Biochemist: The target is the FCP1 homology domain of mitochondrial import inner membrane translocase subunit TIM50 from Yarrowia lipolytica.

Its sequence is: PYQRPLTLVIALDDLLVHQEWSREHGWRVAKRPGVDYFLGYLGQYYEIVLFSSQYMANCEKLIMKLDPYHAWFSHVLTREHTTYEDGKLVKDLSLMNRDMGKIIIIDPDTGCTMKQPENSIPIEPWKGTPGDKELVKLIPFLEWL

The starting minibinder is: SDEEKEIRRKIVEILRKLIRLLFMIMNIFARKHSRESKEYKEFKEKIWEILEIPLKLIKKYRN

This is the structural model for those sequences.
């Protein structure tokens, strides 16, 4: 009587935010243009799972700043949930206990999505450039997938 | 009619699979080329141009 939701697995680094360290300023974090709209709009259609290659201890405060009311990310996966293959950390979707036909992953690091290339949507990594429109460009496609 | 709706649904499913295939091709190309290369930039631009076609068709046949 009801359908399971589609699952959207998204990276943190260079997808939603860009982080840089400098001796002069310490850590600085910027949000990619459109990230709040992207998450808020698509959360109506998708179970959104954040999957970061960082350890939880290193990214938990940033995640809380992004989603302070726990409204967007249904689950948060981190480095502890990756596998190590061919010298690379891999985000293996088969381990998520979900229907593979209903998972989409977006990660600018193509090496970490190599196990299920058919589930991957391409995006340019964001390095802090203002006016970036790559997240917004994907919305029409994600509405219809 | 119910038959027309079923045909439209099947067409939309095929178009979704086409979009996924094009994304997979783009990801394969991105793994093999520098993102700064002229070849990558031209390929990406062409694939995004092609992607507009099935997206338009999905919007047309939806319901």
């Amino acid at each position: 009587p009801y359908q399971r939701p589609l699952t959207l697995v998204i990276a943190l680094d260079d997808l939603l935010v860009h982080q840089e360290w400098s001796r002069e300023h310490g850590w600085r974090v910027a949000k990619r243009p459109g990230v709040d709209y992207f998450l808020g709009y698509l959360g109506q259609y998708y179970e959104i799972v954040l999957f970061s290659s960082q350890y939880m201890a290193n990214c938990e405060k940033l995640i809380m700043k992004l989603d302070p009311y726990h409204a967007w990310f249904s689950h948060v996966l981190t480095r502890e949930h990756t596998t190590y293959e061919d010298g690379k950390l891999v985000k293996d979707l088969s381990l998520m206990n979900r229907d593979m036909g209903k998972i989409i992953i977006i990660d600018p690091d193509t090496g970490c999505t190599m196990k299920q290339p058919e589930n991957s949507i391409p995006i340019e990594p964001w390095k802090g450039t203002p006016g970036d429109k790559e997240l917004v460009k994907l919305i029409p496609f994600l509405e219809w997938l | 009619s119910d038959e027309e709706k079923e045909i439209r649904r099947k067409i939309v499913e095929i178009l979704r699979k086409l979009i996924r295939l094009l994304f997979m091709i783009m990801n394969i190309f991105a793994r093999k080329h520098s993102r700064e290369s002229k070849e990558y930039k031209e390929f990406k631009e062409k694939i995004w141009e092609i992607l507009e076609i099935p997206l338009k068709l999905i919007k047309k046949y939806r319901n």

Structural biologist: Every structure and every effect on binding here is a computed prediction, not a measurement.

Biochemist: How would you summarise the effect of binder mutation R35Y?

Structural biologist: Predicted binding is essentially unaltered, so the starting design remains the incumbent. In the binder's loop, arginine hydrogen-bonds to the backbone of target P108 and forms a salt bridge with E124. Tyrosine gives up that bridge but keeps the backbone bond and adds another to target I123, which may be an even trade.

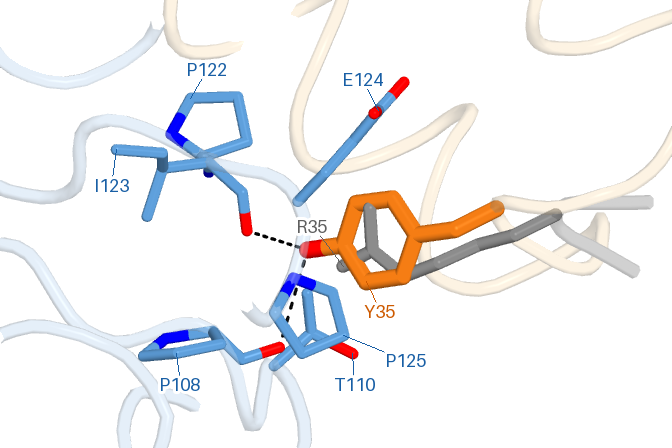
R35Y, with the old side chain gray, the new one orange, and target residues including P108, I123 and E124 blue. Here and below, any dashes link polar atoms that lie close in one sampled model; the description keeps to bonds found in a majority of the models.

Biochemist: If we make M24R/P54L, do we lose affinity?

Structural biologist: No, predicted affinity is kept, and the incumbent stays. M24, on the binder's first helix, rests against target P117 and E118, whereas arginine only grazes P117 and forms no salt bridge with E118. Position 54, on the second helix, makes no consistent target contact as either residue.

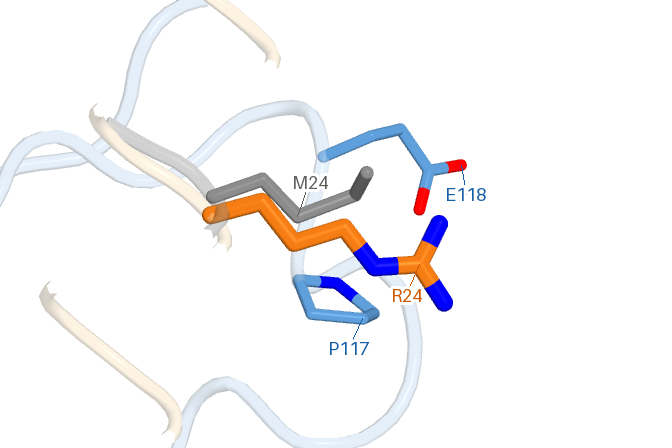
M24R beside target P117 and E118.

Biochemist: Suppose the incumbent acquires M24F. Which way does binding move?

Structural biologist: Probably nowhere; the prediction is flat, and we keep methionine. Phenylalanine covers the same target residues, P117 and E118, so an aromatic ring seems to offer nothing extra there.

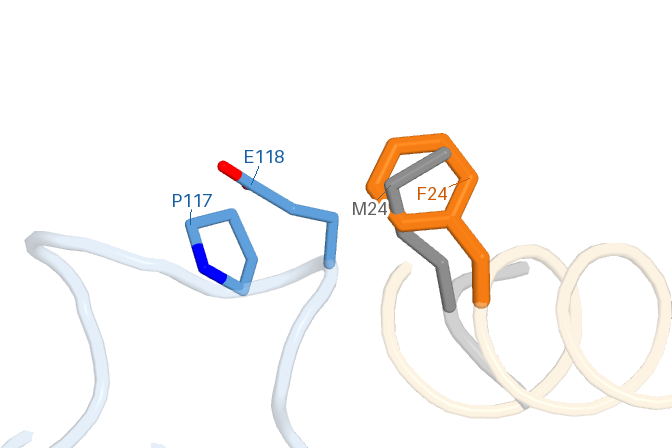
M24F with target P117 and E118.

Biochemist: Is my colleague right that K56E binds more poorly than the incumbent?

Structural biologist: No, it is predicted to bind more strongly and becomes the incumbent. Neither lysine nor glutamate at this second-helix position has a steady target contact. Elsewhere, binder N27 now meets target T110 and binder R31 meets target M114, but the contacts do not explain why this charge reversal helps.

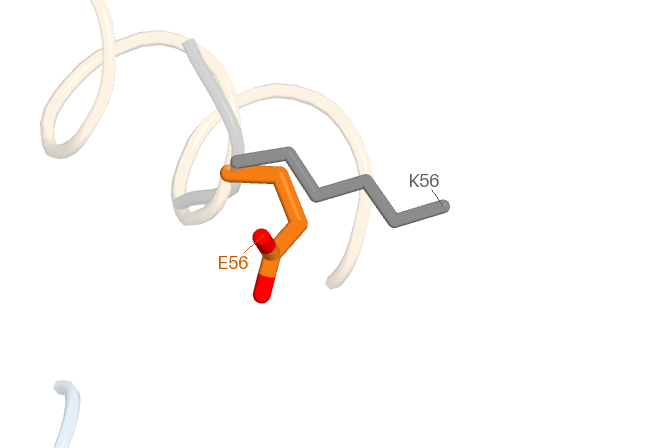
K56E, with no target residue close enough to draw.

Biochemist: With K56E carried forward, what is the consequence of I58V?

Structural biologist: Little change in computed binding, so it is not adopted. Late in the second helix, both side chains touch target W144. That contact apparently tolerates a branched hydrophobic residue one carbon smaller.

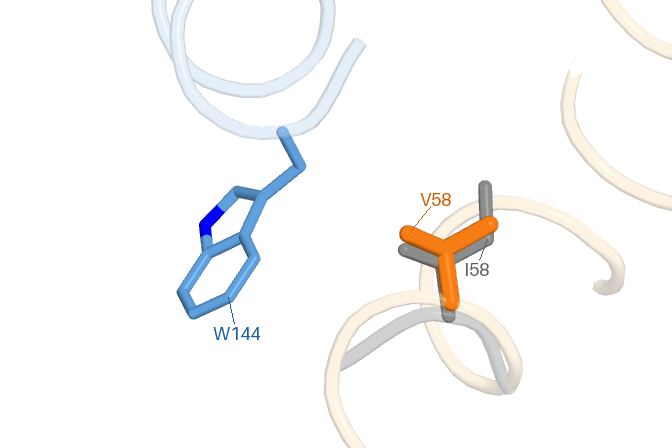
I58V next to target W144.

Biochemist: Does F23M cost us affinity?

Structural biologist: Yes, predicted affinity falls sharply, and F23 stays. From the first helix, its ring lies against target I121, P122 and F141. Methionine retains I121 and F141 but loses P122, and binder R16 loses its hydrogen bond to the backbone of target W144. I infer that a flexible chain fills this hydrophobic patch less well than a broad, rigid ring.

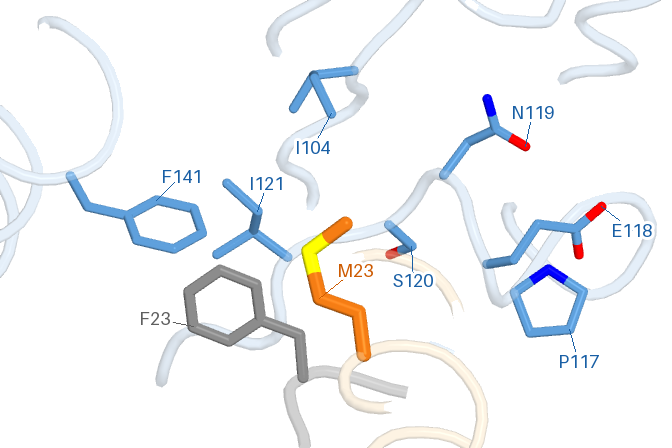
F23M among target residues including I104, I121 and F141.

Biochemist: Which direction would binding take with I19V?

Structural biologist: Steeply downward in the prediction, so the incumbent holds. Binder I19, a turn before F23, spans target F141 and L145, while valine reaches only F141. Binder R16 again loses its bond to target W144. The shorter side chain probably leaves a gap beside L145.

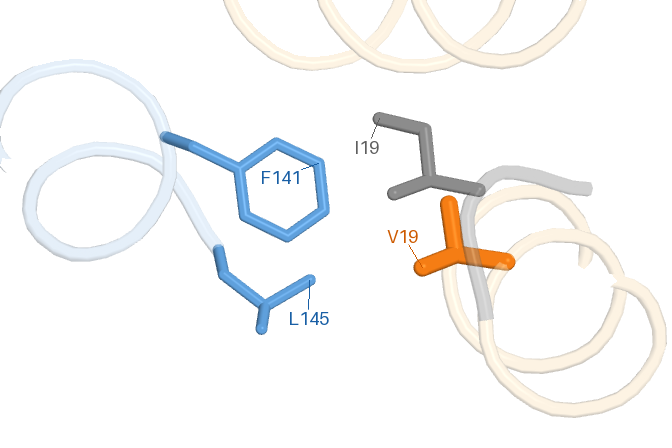
I19V with target F141 and L145.

Biochemist: My colleague expects N27T/R35Y to weaken binding. Do you agree?

Structural biologist: No, modelled binding strengthens, and this candidate takes over. On the first helix, threonine keeps a hydrogen bond to target S120 and sits against it, giving up asparagine's bond to that backbone and its contacts with T110 and P122. Binder Y35 exchanges the salt bridge for broader packing and bonds to the backbones of both target P108 and I123. R35Y alone is neutral in the starting design and N27T has no separate candidate, so I cannot credit either individually.

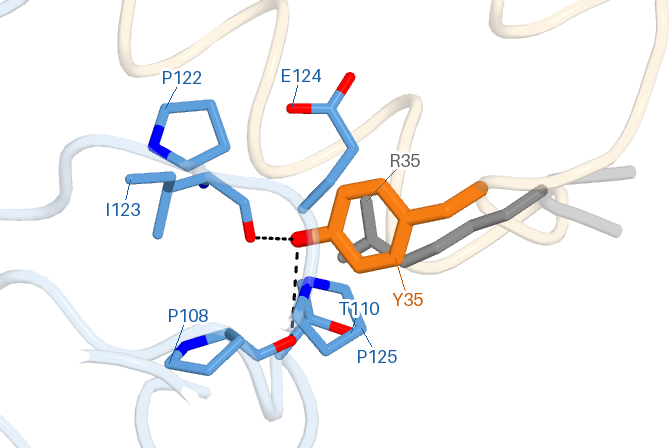
R35Y amid target P108, T110 and P122 through P125.

Biochemist: Building on that, how would you sum up I28M?

Structural biologist: Binding is expected to stay about level, so we keep isoleucine. Either residue at this first-helix position merely brushes target P117, suggesting that it is too peripheral for the swap to matter.

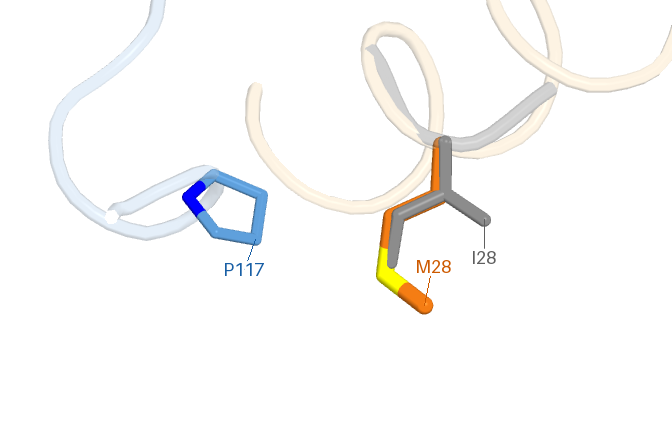
I28M near target P117.

Biochemist: Would we give up affinity with M26W/K59E?

Structural biologist: No, computed affinity holds, though the incumbent is not displaced. Tryptophan on the first helix touches target P122 just as methionine does, finding no new partner for its bulk. Near the end of the second helix, glutamate lies against target W144 as lysine does, despite the opposite charge.

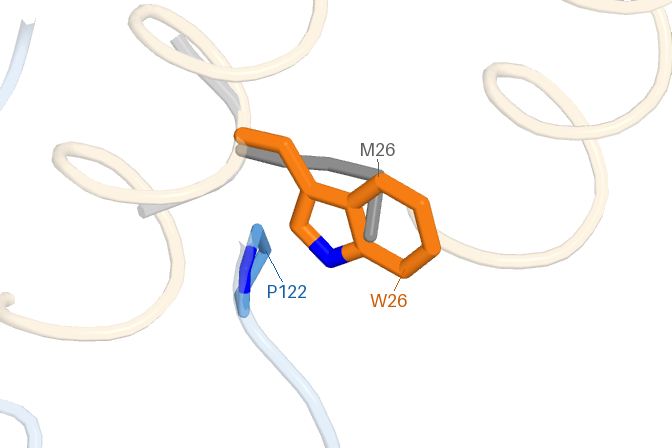
M26W beside target P122.

Biochemist: Imagine the incumbent takes on W48Y. Where does binding go?

Structural biologist: Upward, the prediction says, making this the new incumbent. On the second helix, tryptophan contacts target K137, L138 and F141; tyrosine keeps K137 and F141. Meanwhile binder T27 gains target P122, and binder I19 loses target F141. A smaller aromatic may let the helices settle differently, but the contacts give no clear explanation.

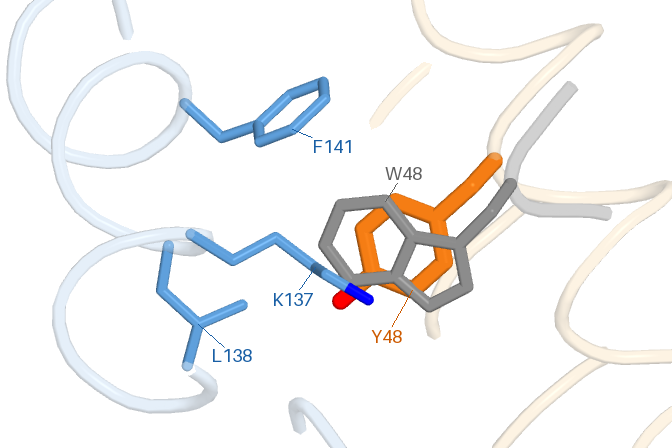
W48Y with target K137, L138 and F141.

Biochemist: Is M24S/R31K a poorer binder than that, as my colleague suspects?

Structural biologist: No, predicted binding is comparable, and neither mutation is kept. Serine replaces methionine's packing with a hydrogen bond to the backbone of target P117. Later in the first helix, lysine preserves arginine's contact with target T110, loses M114 and approaches the similarly charged K88. Gains and losses may cancel, or each may be small.

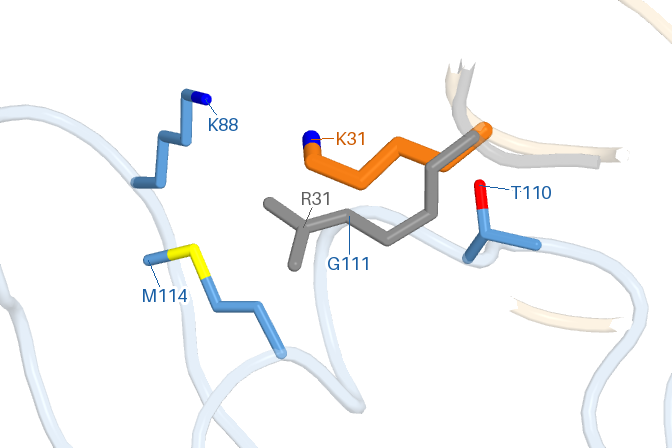
R31K among target K88, T110, G111 and M114.

Biochemist: In brief, what does I19M do?

Structural biologist: It leaves modelled binding much the same, and isoleucine stays. Both reach target L145. Together with the valine result, this suggests that sufficient hydrophobic reach matters more here than branching.

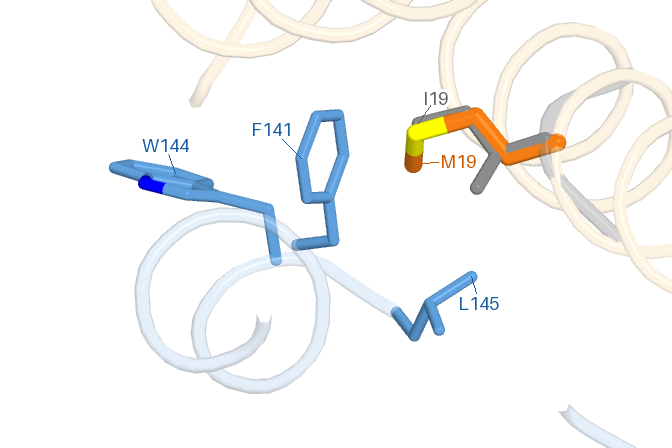
I19M near target F141, W144 and L145.

Biochemist: If we introduce Y35R/E39K, does affinity drop?

Structural biologist: Yes, it is predicted to drop, so the pair is set aside. Arginine keeps the backbone bonds to target P108 and I123 and restores the E124 salt bridge, but lacks tyrosine's packing along I123, E124 and P125. Binder position 39, on the second helix, has no lasting target contact either way. Losing the ring is a plausible cause, although R35Y alone is neutral and K56E shows that a charge change without contacts can matter.

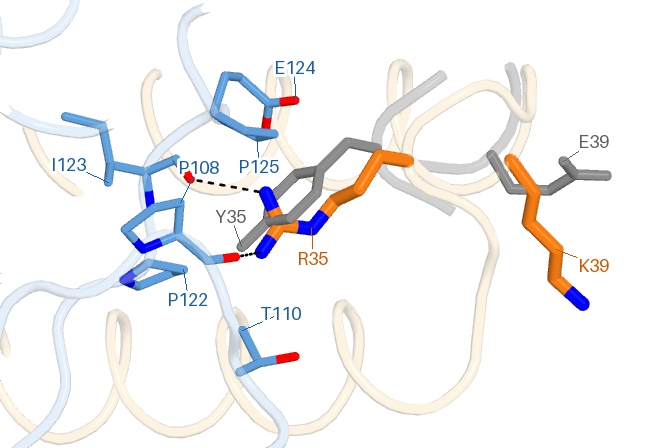
Y35R/E39K with target residues including P108, I123, E124 and P125.

Biochemist: Were the incumbent to acquire M24K, how would binding shift?

Structural biologist: Hardly at all in the prediction, so methionine remains. Lysine lies against the same target P117 and E118, presumably using its hydrocarbon stretch, and forms no salt bridge. A nearby glutamate does not guarantee a reward for positive charge.

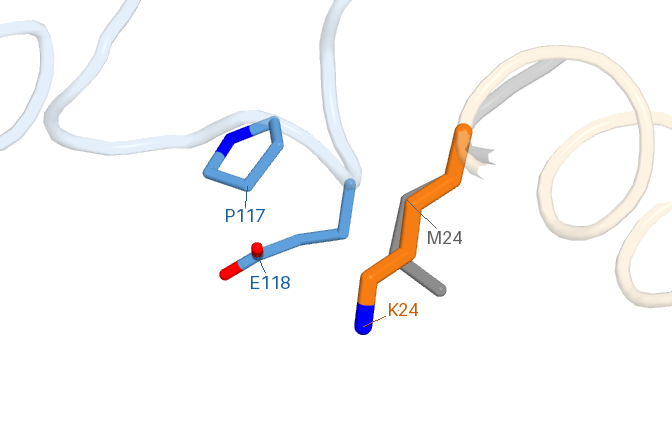
M24K alongside target P117 and E118.

Biochemist: My colleague thinks M26L/A30N binds less well. What is your opinion?

Structural biologist: The computed binding is similar, and the incumbent stands. Leucine preserves the contact with target P122. On the same helix, alanine only skims target T110 and P122, while asparagine sits against T110 and hydrogen-bonds to it. That bond may only repay the cost of taking polar groups out of water.

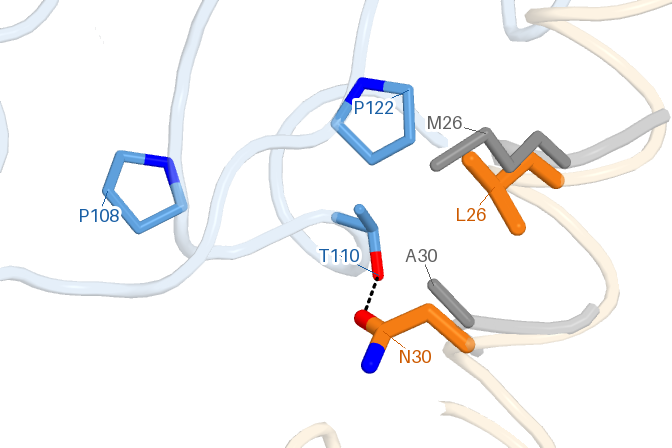
M26L/A30N with target P108, T110 and P122.

Biochemist: What is the binding consequence of K59L?

Structural biologist: No appreciable change is predicted, and we retain lysine. Leucine touches target W144 just as lysine does, so this contact appears not to need a positive charge.

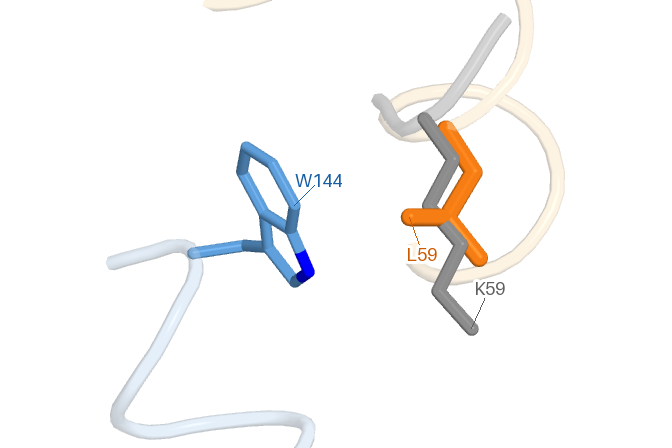
K59L beside target W144.

Biochemist: Do we lose affinity with F23L?

Structural biologist: Yes, the predicted loss is large, and phenylalanine stays. In the incumbent it bridges target I121, L138 and F141, whereas leucine holds only I121. Binder R16 and R20 also lose backbone hydrogen bonds to target W144 and I103, respectively. As with methionine, hydrophobicity seems insufficient without the ring's size and shape.

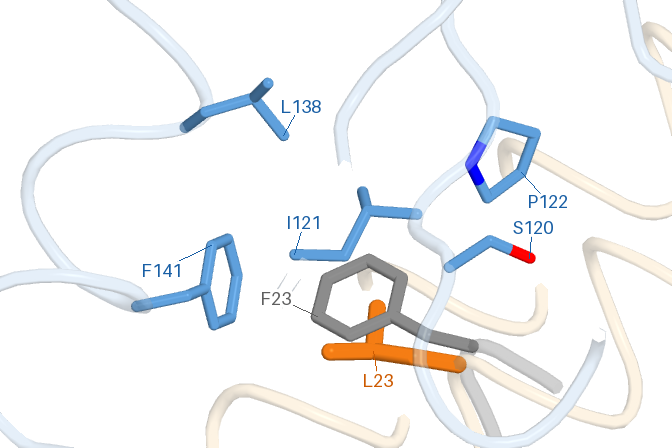
F23L among target residues including I121, L138 and F141.

Biochemist: And if the incumbent acquires L51W/K59V, which way does binding move?

Structural biologist: Far downward, by the prediction, so neither is adopted. These second-helix positions still touch target F141 and W144, respectively, but binder R16 and I19 both lose target L145. Since position 59 tolerates other substitutions, I suspect that the bulky tryptophan pushes the binder out of place, though no candidate isolates it.

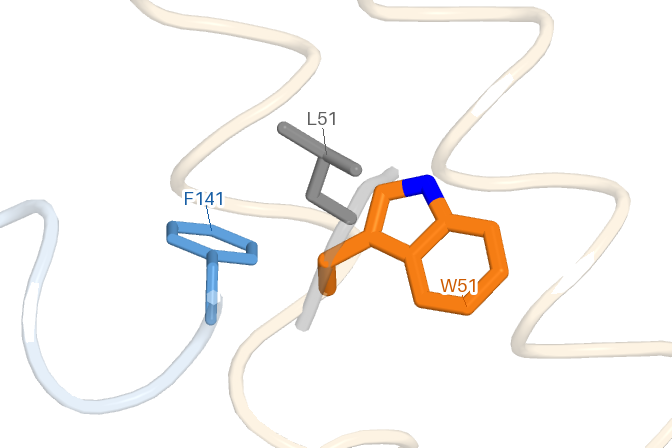
L51W next to target F141.

Biochemist: Which design comes out best overall?

Structural biologist: The one carrying N27T/R35Y/W48Y/K56E. It is predicted to bind far better than the starting design, with a confidently modelled interface.

Its sequence is: SDEEKEIRRKIVEILRKLIRLLFMIMTIFARKHSYESKEYKEFKEKIYEILEIPLELIKKYRN

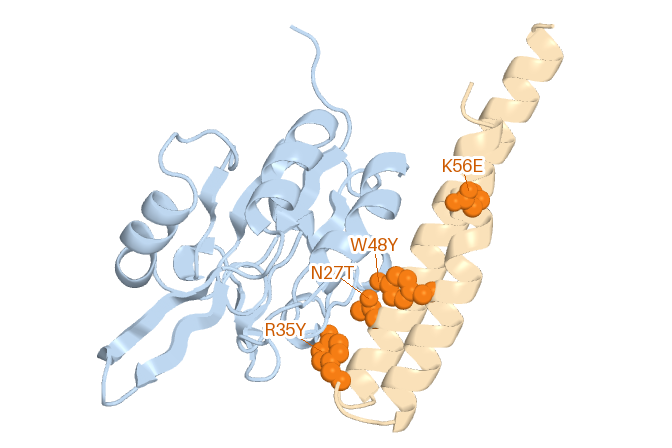
The whole final complex, with the target pale blue, the binder pale orange and the side chains of N27T/R35Y/W48Y/K56E as orange spheres.

Biochemist: So what does this target want from a binder?

Structural biologist: The predictions favor a closely fitted hydrophobic face over target I121, L138, F141, W144 and L145. On the binder, that means phenylalanine at 23 and a residue at 19 long enough to reach target L145, either isoleucine or methionine. Tyrosine is preferred to tryptophan at 48, and binder L51, L55 and I58 complete the face, with valine tolerated at 58.

Around it, the favored design hydrogen-bonds to the target's backbone: binder R16 to W144 and L145, binder R20 to G101 and I103, binder T27 to S120, and binder Y35 to P108 and I123. T27 and Y35 are favored as a pair, and glutamate at binder position 56 helps for no evident structural reason.

Binder positions 24, 26, 28, 30, 31 and 59 accept substitutions without predicted gain, even when these add a hydrogen bond. The predictions argue against replacing the ring at 23 with methionine or leucine, shortening 19 to valine, or introducing either Y35R/E39K or L51W/K59V.